# Side-chain requirements of an antibody Fv against an HPF/RaiA protein

The target is an HPF/RaiA family ribosome-associated protein from Geothrix.

Target sequence: MRIEVRSSGFTTSEALRAHLERRLGSAIARRADGILRLVVRMRDENGPRGGLDKRCRIEFELRGGPRQVVEAVAGDFYAAVDAASRRLGRAVDRALDRPLG

Starting Fv, numbered sequentially along each chain: VH: EVQLQESGPSLVKPSQTLSLTCSVTGDSITNNLWSWIRKFPGNKLEYMGYIFLGGVTYYHPSLKSRISITRDTSKNQYYLQLNSVTTEDTATYYCARGRPFYWGQGTSVTVSS VL: DIVLTQSPATLSVTPGDSVSLSCRASQSIGRLLHWYQQKSHESPRLLIKYVNELDSGIPSRFSGSGSGTDFTLSINSVETEDFGMYFCQQGYSDLLTFGGGTKLEIK

Every structure here is modelled, and every statement about binding is a prediction drawn from those models rather than a measurement.

## Heavy-chain loops around target Ile3

Round 1 makes the replacement heavy Leu53→His, and the predicted result is a setback. In CDR-H2, the leucine lies against target Ile3, Glu21, Leu24 and Gly25, whereas histidine keeps only Ile3. A flat, polar ring probably fits this largely nonpolar patch poorly, and new light-chain contacts with target Arg31 and Asp33 do not compensate.

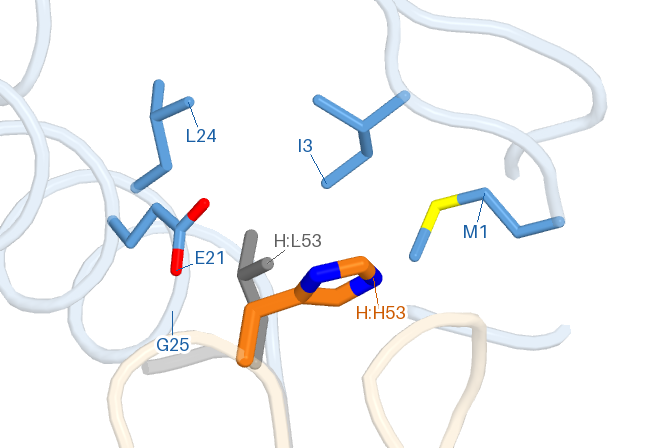
Heavy Leu53→His, with the old side chain in gray, the new one in orange, and target Ile3, Glu21, Leu24 and Gly25 in blue. Here and below, any dashes link polar atoms that lie close in one sampled model; a bond that most other predictions lack is treated as absent in the text.

In round 2, the heavy Asn31→Tyr variant is a stronger predicted binder than the parent sequence, meaning the best design so far. The CDR-H1 asparagine only grazes target Met1, but tyrosine rests on target Ile3 and hydrogen-bonds to target Arg17. Its longer reach appears to supply both a nonpolar face and a polar tip where they can be used. The replacement is carried forward.

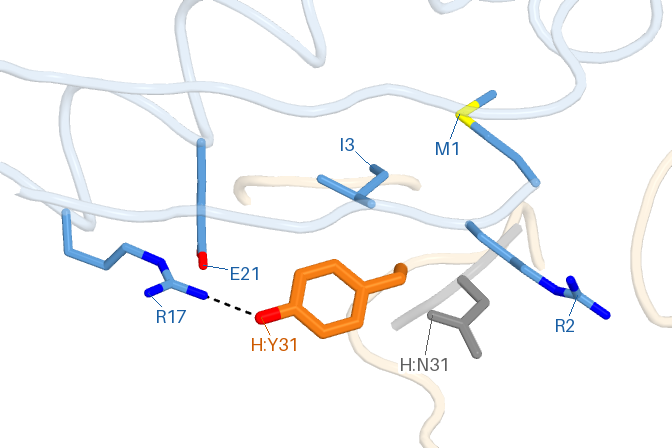
Heavy Asn31→Tyr beside target Met1, Ile3 and Arg17.

## The CDR3 loops around target Asp33

Following light Gly91→Ser in round 3, the Fv is expected to bind more tightly. Both residues make only marginal contact with target Asp33, although heavy Arg99 gains a hydrogen bond to the backbone of target Ala29. The benefit may be indirect, with the less flexible serine steadying CDR-L3 and its neighbours. Serine joins the parent sequence.

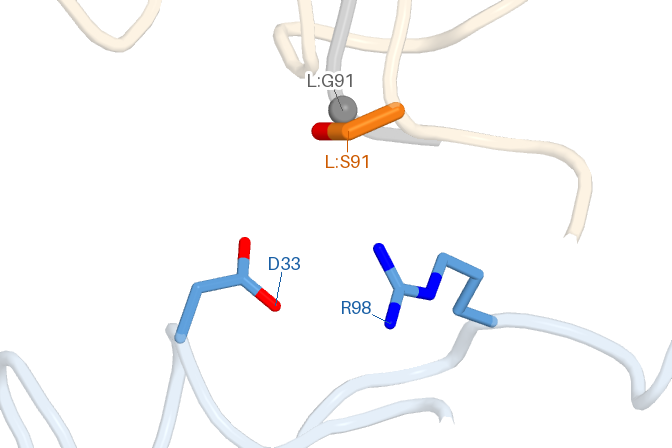
Light Gly91→Ser with target Asp33 and Arg98.

Round 4, light Ser91→Asp, amounts to a predicted setback. The aspartate merely brushes target Arg31, while heavy Arg99 loses its salt bridge to target Asp33 and heavy Tyr31 its hydrogen bond to target Arg17. A second carboxylate near target Asp33 plausibly disturbs the local charge pairing, and serine stays.

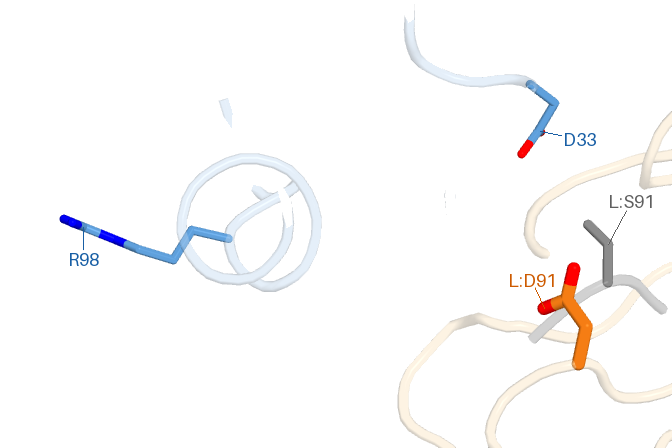
Light Ser91→Asp with target Asp33 and Arg98.

The heavy Arg99→Glu variant of round 5, set against the parent sequence, is a far weaker binder in the model. This CDR-H3 arginine hydrogen-bonds to the backbone of target Ala29 and Arg30 and pairs with target Asp33. Glutamate retains only a glancing contact with that aspartate, and the Fv shifts on the target. The likely cause is that a carboxylate cannot donate those hydrogen bonds and repels the nearby acid.

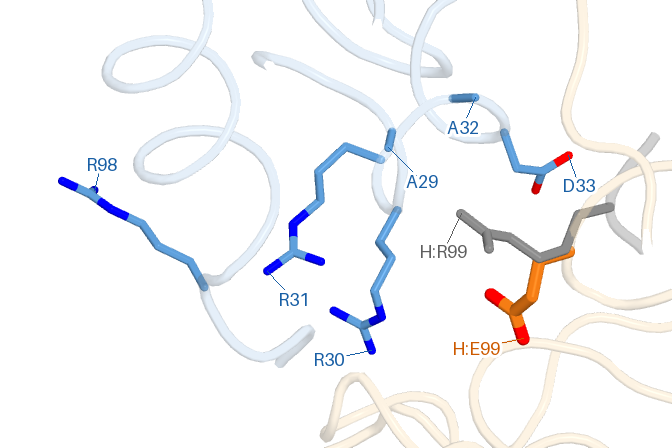
Heavy Arg99→Glu alongside target Ala29, Arg30 and Asp33.

## The light-chain rim and the CDR-H2 patch

After light Gly30→Lys/Leu32→His/Tyr92→Asp in round 6, the Fv is predicted to bind about as tightly as the parent sequence. None of the original residues engages the target consistently. Light Lys30 now meets target Asp97, light His32 meets target Arg31, and light Asp92 forms a salt bridge with that arginine and a backbone hydrogen bond with target Arg30. These polar contacts may only repay the cost of displacing water, and the set is not retained.

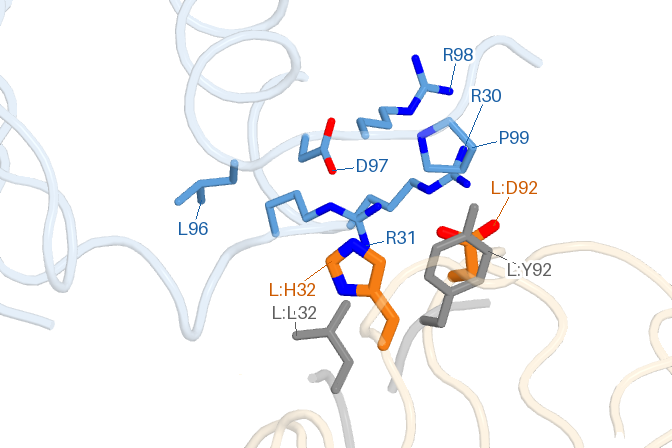
Light Leu32→His/Tyr92→Asp near target Arg30, Arg31 and Asp97.

For round 7, heavy Leu53→Ile/heavy Val56→Thr/light Leu32→Phe, the computed verdict is a setback. Heavy Ile53 no longer reaches target Leu24 or Gly25, heavy Thr56 loses target Ser26, and the salt bridge from heavy Arg99 disappears. Light Phe32 does settle against target Arg31 and Asp97. Thinner CDR-H2 packing may outweigh that gain, although the three effects cannot be separated.

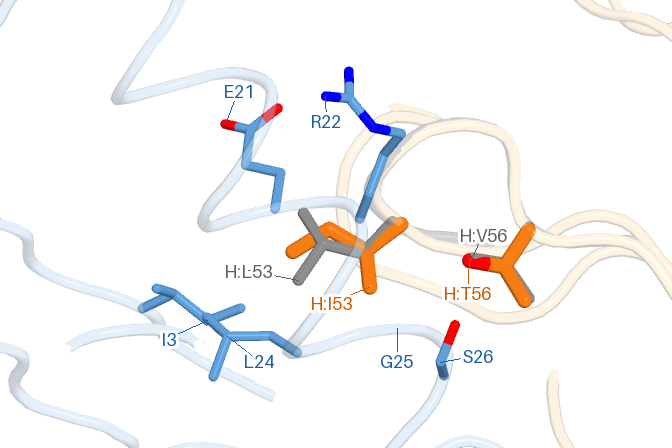
Heavy Leu53→Ile/Val56→Thr with target Ile3, Glu21, Leu24, Gly25 and Ser26.

In round 8, the light Glu53→Ile variant is predicted to be roughly equivalent to the parent sequence. The CDR-L2 glutamate forms a salt bridge with target Arg63, while isoleucine finds no lasting partner. The ion pair therefore seems to contribute little, though with nothing gained, glutamate remains.

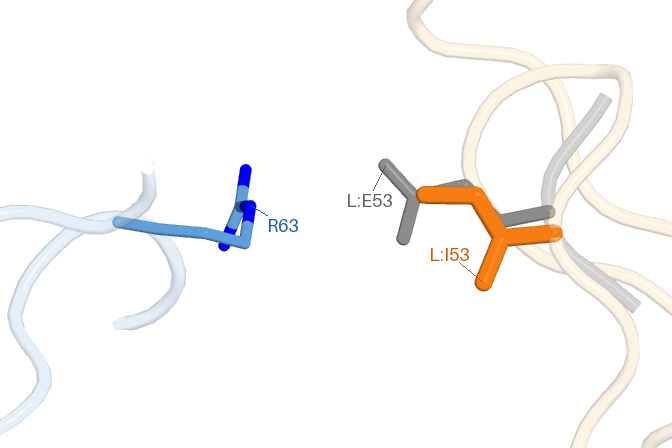
Light Glu53→Ile beside target Arg63.

Following heavy Tyr31→Phe/heavy Leu53→Glu/light Leu32→Ile in round 9, binding is expected to be far weaker. The variant cannot be placed reliably on the target, so only the old contacts offer clues. Phenylalanine lacks the hydroxyl that can bond to target Arg17, and glutamate brings a negative charge to a site bordered by target Ile3, Leu24 and Glu21. That charge is a plausible cause, but it is not tested alone.

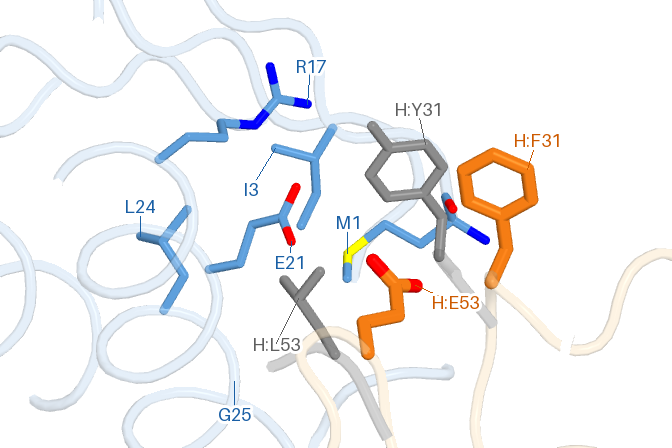
Heavy Tyr31→Phe/Leu53→Glu with target Ile3, Arg17, Glu21 and Leu24.

Round 10, light Tyr92→Met, is computed to be a neutral change. Neither residue holds a persistent contact with the target, which suggests some tolerance at this CDR-L3 position. The parent sequence keeps tyrosine.

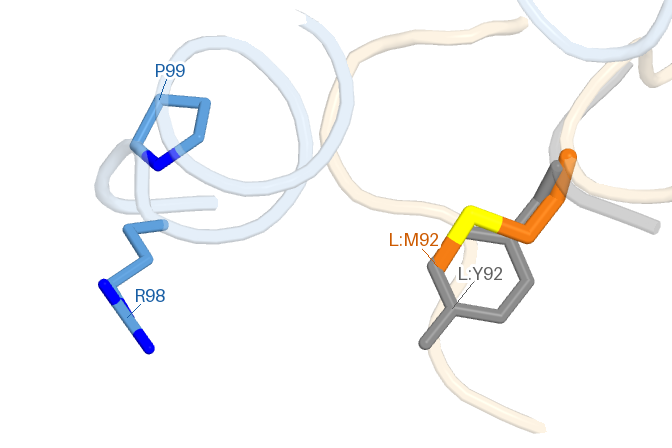
Light Tyr92→Met with target Arg98 and Pro99.

## CDR-H2 against the target helix

The heavy Gly54→Ser variant of round 11 is a far weaker predicted binder than the parent sequence. Glycine only skims target Glu21 and Arg22, whereas serine presses against both and hydrogen-bonds to the glutamate. Elsewhere, light Arg31 gains contact with target Leu100, and heavy Arg99 loses its salt bridge. These contacts do not readily explain so large a loss. Glycine may permit a loop shape or a close approach that even a small side chain hinders.

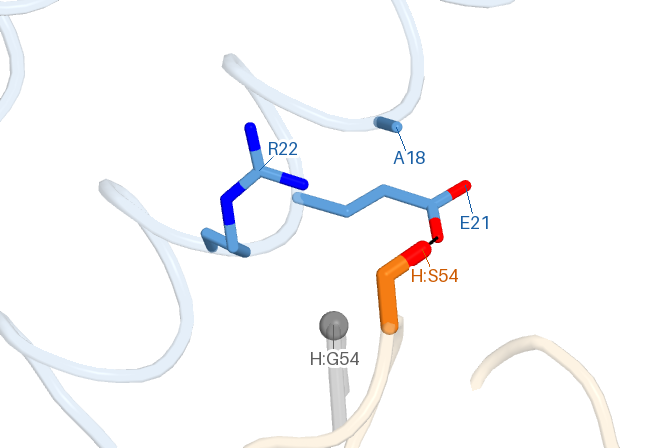
Heavy Gly54→Ser near target Ala18, Glu21 and Arg22.

With heavy Phe52→Pro in round 12, the Fv is expected to bind far less tightly. Phenylalanine spans target Met1, Gly25, Ile28, Ala29 and Ala32, a surface whose small glycine and alanine residues leave room for an aromatic ring. The proline variant yields no trustworthy arrangement of the complex. It presumably forfeits this packing and may also distort the loop.

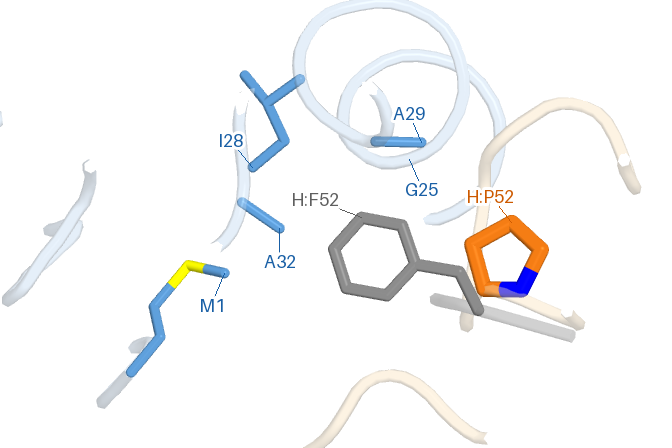
Heavy Phe52→Pro, overlaid on the parent's pose, with target Met1, Gly25, Ile28, Ala29 and Ala32.

## The end of the helix and the surrounding contacts

Round 13 combines heavy Arg99→Lys/heavy Pro100→Gly/light Leu32→His, and the prediction is an improvement. Lysine preserves the hydrogen bonds to the backbone of target Ala29 and Arg30, and exchanges the salt bridge with target Asp33 for a backbone hydrogen bond. Heavy Gly100, like the proline, has no stable contact. Light His32, unlike the leucine, lies against target Arg31 and hydrogen-bonds to target Asp97.

Other loops adjust as well. Heavy Asn32 bonds to the backbone of target Met1, heavy Leu33 meets target Ala32, and heavy Gly54 makes a backbone hydrogen bond to target Arg22, while light Tyr50 loses its bond to target Asp33. A more flexible CDR-H3 may let the Fv seat itself better, but no single replacement can take the credit. All three enter the parent sequence.

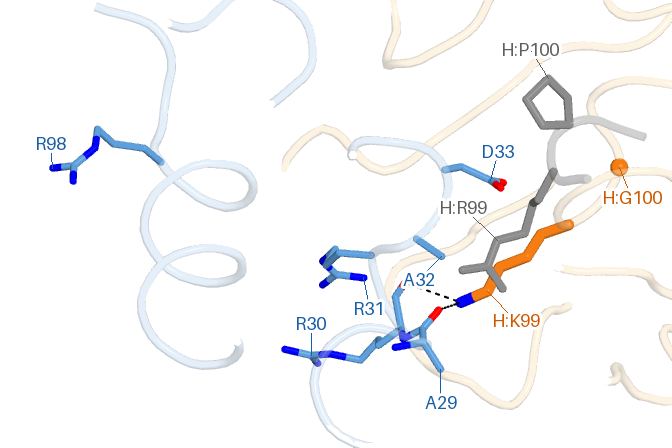
Heavy Arg99→Lys/Pro100→Gly alongside target Ala29, Arg30, Arg31 and Asp33.

In round 14, the heavy Tyr50→Phe variant is about equal to the parent sequence in predicted binding. Either ring rests on target Ala29, so the hydroxyl appears dispensable. Heavy Lys99 gains packing against target Asp33 as heavy Gly54 loses its bond to target Arg22. Tyrosine is retained.

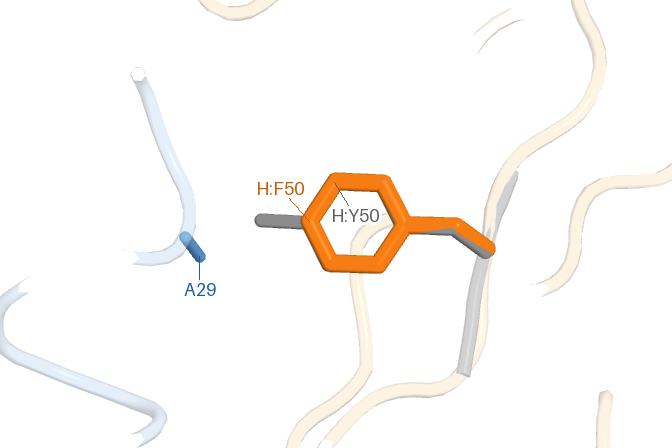
Heavy Tyr50→Phe beside target Ala29.

Following light Glu53→Ala in round 15, the Fv is expected to bind about as tightly as before. The salt bridge to target Arg63 is again removed with nothing in its place. Agreement between alanine and isoleucine strengthens the inference that this charge pair is optional. The parent sequence is unchanged.

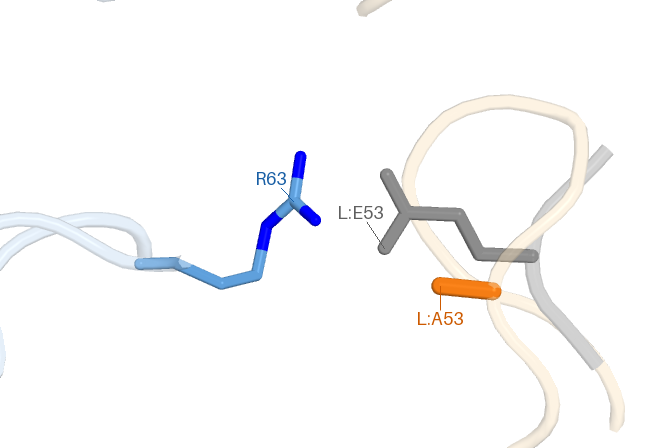
Light Glu53→Ala beside target Arg63.

For round 16, heavy Phe52→Glu/heavy Gly54→Leu/light Arg31→Asp, the modelled result is a severe setback. No dependable binding geometry emerges. The replacements put a charge in place of the ring on the target helix, add bulk where glycine bonds to target Arg22, and reverse the charge of a residue lying on target Leu100. Earlier single replacements make both heavy positions suspects, without showing how the loss is shared.

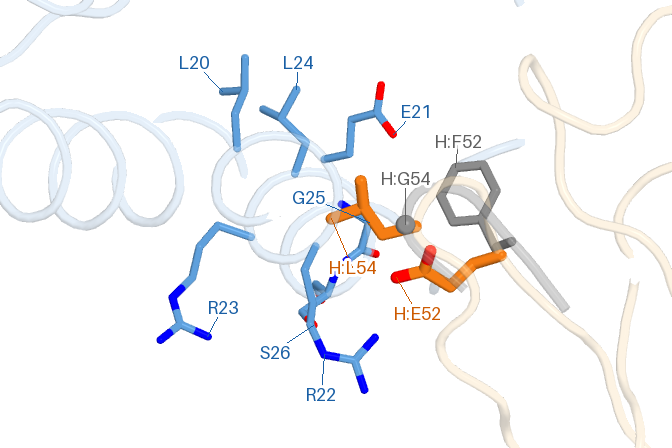
Heavy Phe52→Glu/Gly54→Leu, overlaid on the parent's pose, with target Glu21, Arg22, Leu24 and Gly25.

The heavy Leu53→Asn/Val56→Leu/Phe101→Tyr variant of round 17 is predicted to be a far weaker binder than the parent sequence. Heavy Asn53 has only faint contact with target Met1, Ile3 and Glu21. Heavy Leu56 keeps target Gly25 but loses Arg22 and Ser26, and heavy Tyr101 gives up the phenylalanine's contact with target Asp33. Heavy Tyr31 and Leu33 also lose their partners, although light His32 gains target Leu96. The pattern suggests a general loosening of the heavy chain's hold.

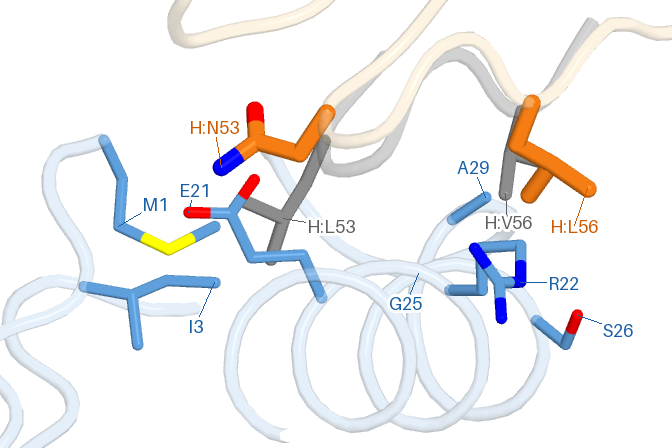
Heavy Leu53→Asn/Val56→Leu with target Ile3, Glu21, Arg22, Gly25 and Ser26.

## The interface as a whole

The best design is the product of round 13, and its predicted binding is far better than that of the starting Fv. It carries heavy Asn31→Tyr/Arg99→Lys/Pro100→Gly and light Leu32→His/Gly91→Ser, and its interface is modelled with confidence.

Final sequence: VH: EVQLQESGPSLVKPSQTLSLTCSVTGDSITYNLWSWIRKFPGNKLEYMGYIFLGGVTYYHPSLKSRISITRDTSKNQYYLQLNSVTTEDTATYYCARGKGFYWGQGTSVTVSS VL: DIVLTQSPATLSVTPGDSVSLSCRASQSIGRHLHWYQQKSHESPRLLIKYVNELDSGIPSRFSGSGSGTDFTLSINSVETEDFGMYFCQQSYSDLLTFGGGTKLEIK

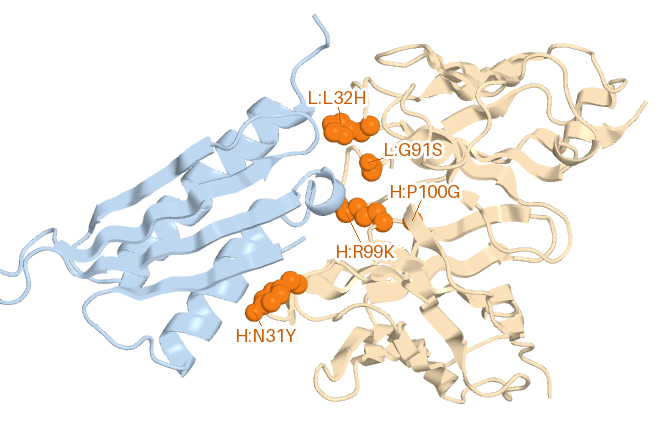
The whole final complex, with the target in pale blue, the Fv in pale orange, and side chains that differ from the start as orange spheres.

The predictions favor a binder that covers the target's helix and N-terminal residues with closely fitting nonpolar side chains. CDR-H2 appears to carry this surface, with aromatic heavy Phe52 over target Gly25 and Ala29, heavy Leu53 against target Ile3 and Leu24, and glycine at heavy position 54. Heavy Val56 and either tyrosine or phenylalanine at heavy position 50 flank the patch, and heavy Tyr31 extends it to target Arg17.

At the end of the helix, they favor a positively charged hydrogen-bond donor at heavy position 99, facing the backbone of target Ala29 and Arg30. The best combination examined has lysine there, together with heavy Gly100, light His32 and the small, neutral light Ser91. Light positions 53 and 92 seem more permissive, and salt bridges removed or added there bring little predicted change.

The models argue against acidic residues at heavy 99 or light 91, near target Asp33, and against removing the ring of heavy Phe52, making heavy Leu53 polar, or adding a side chain to heavy Gly54, even one that forms a new hydrogen bond.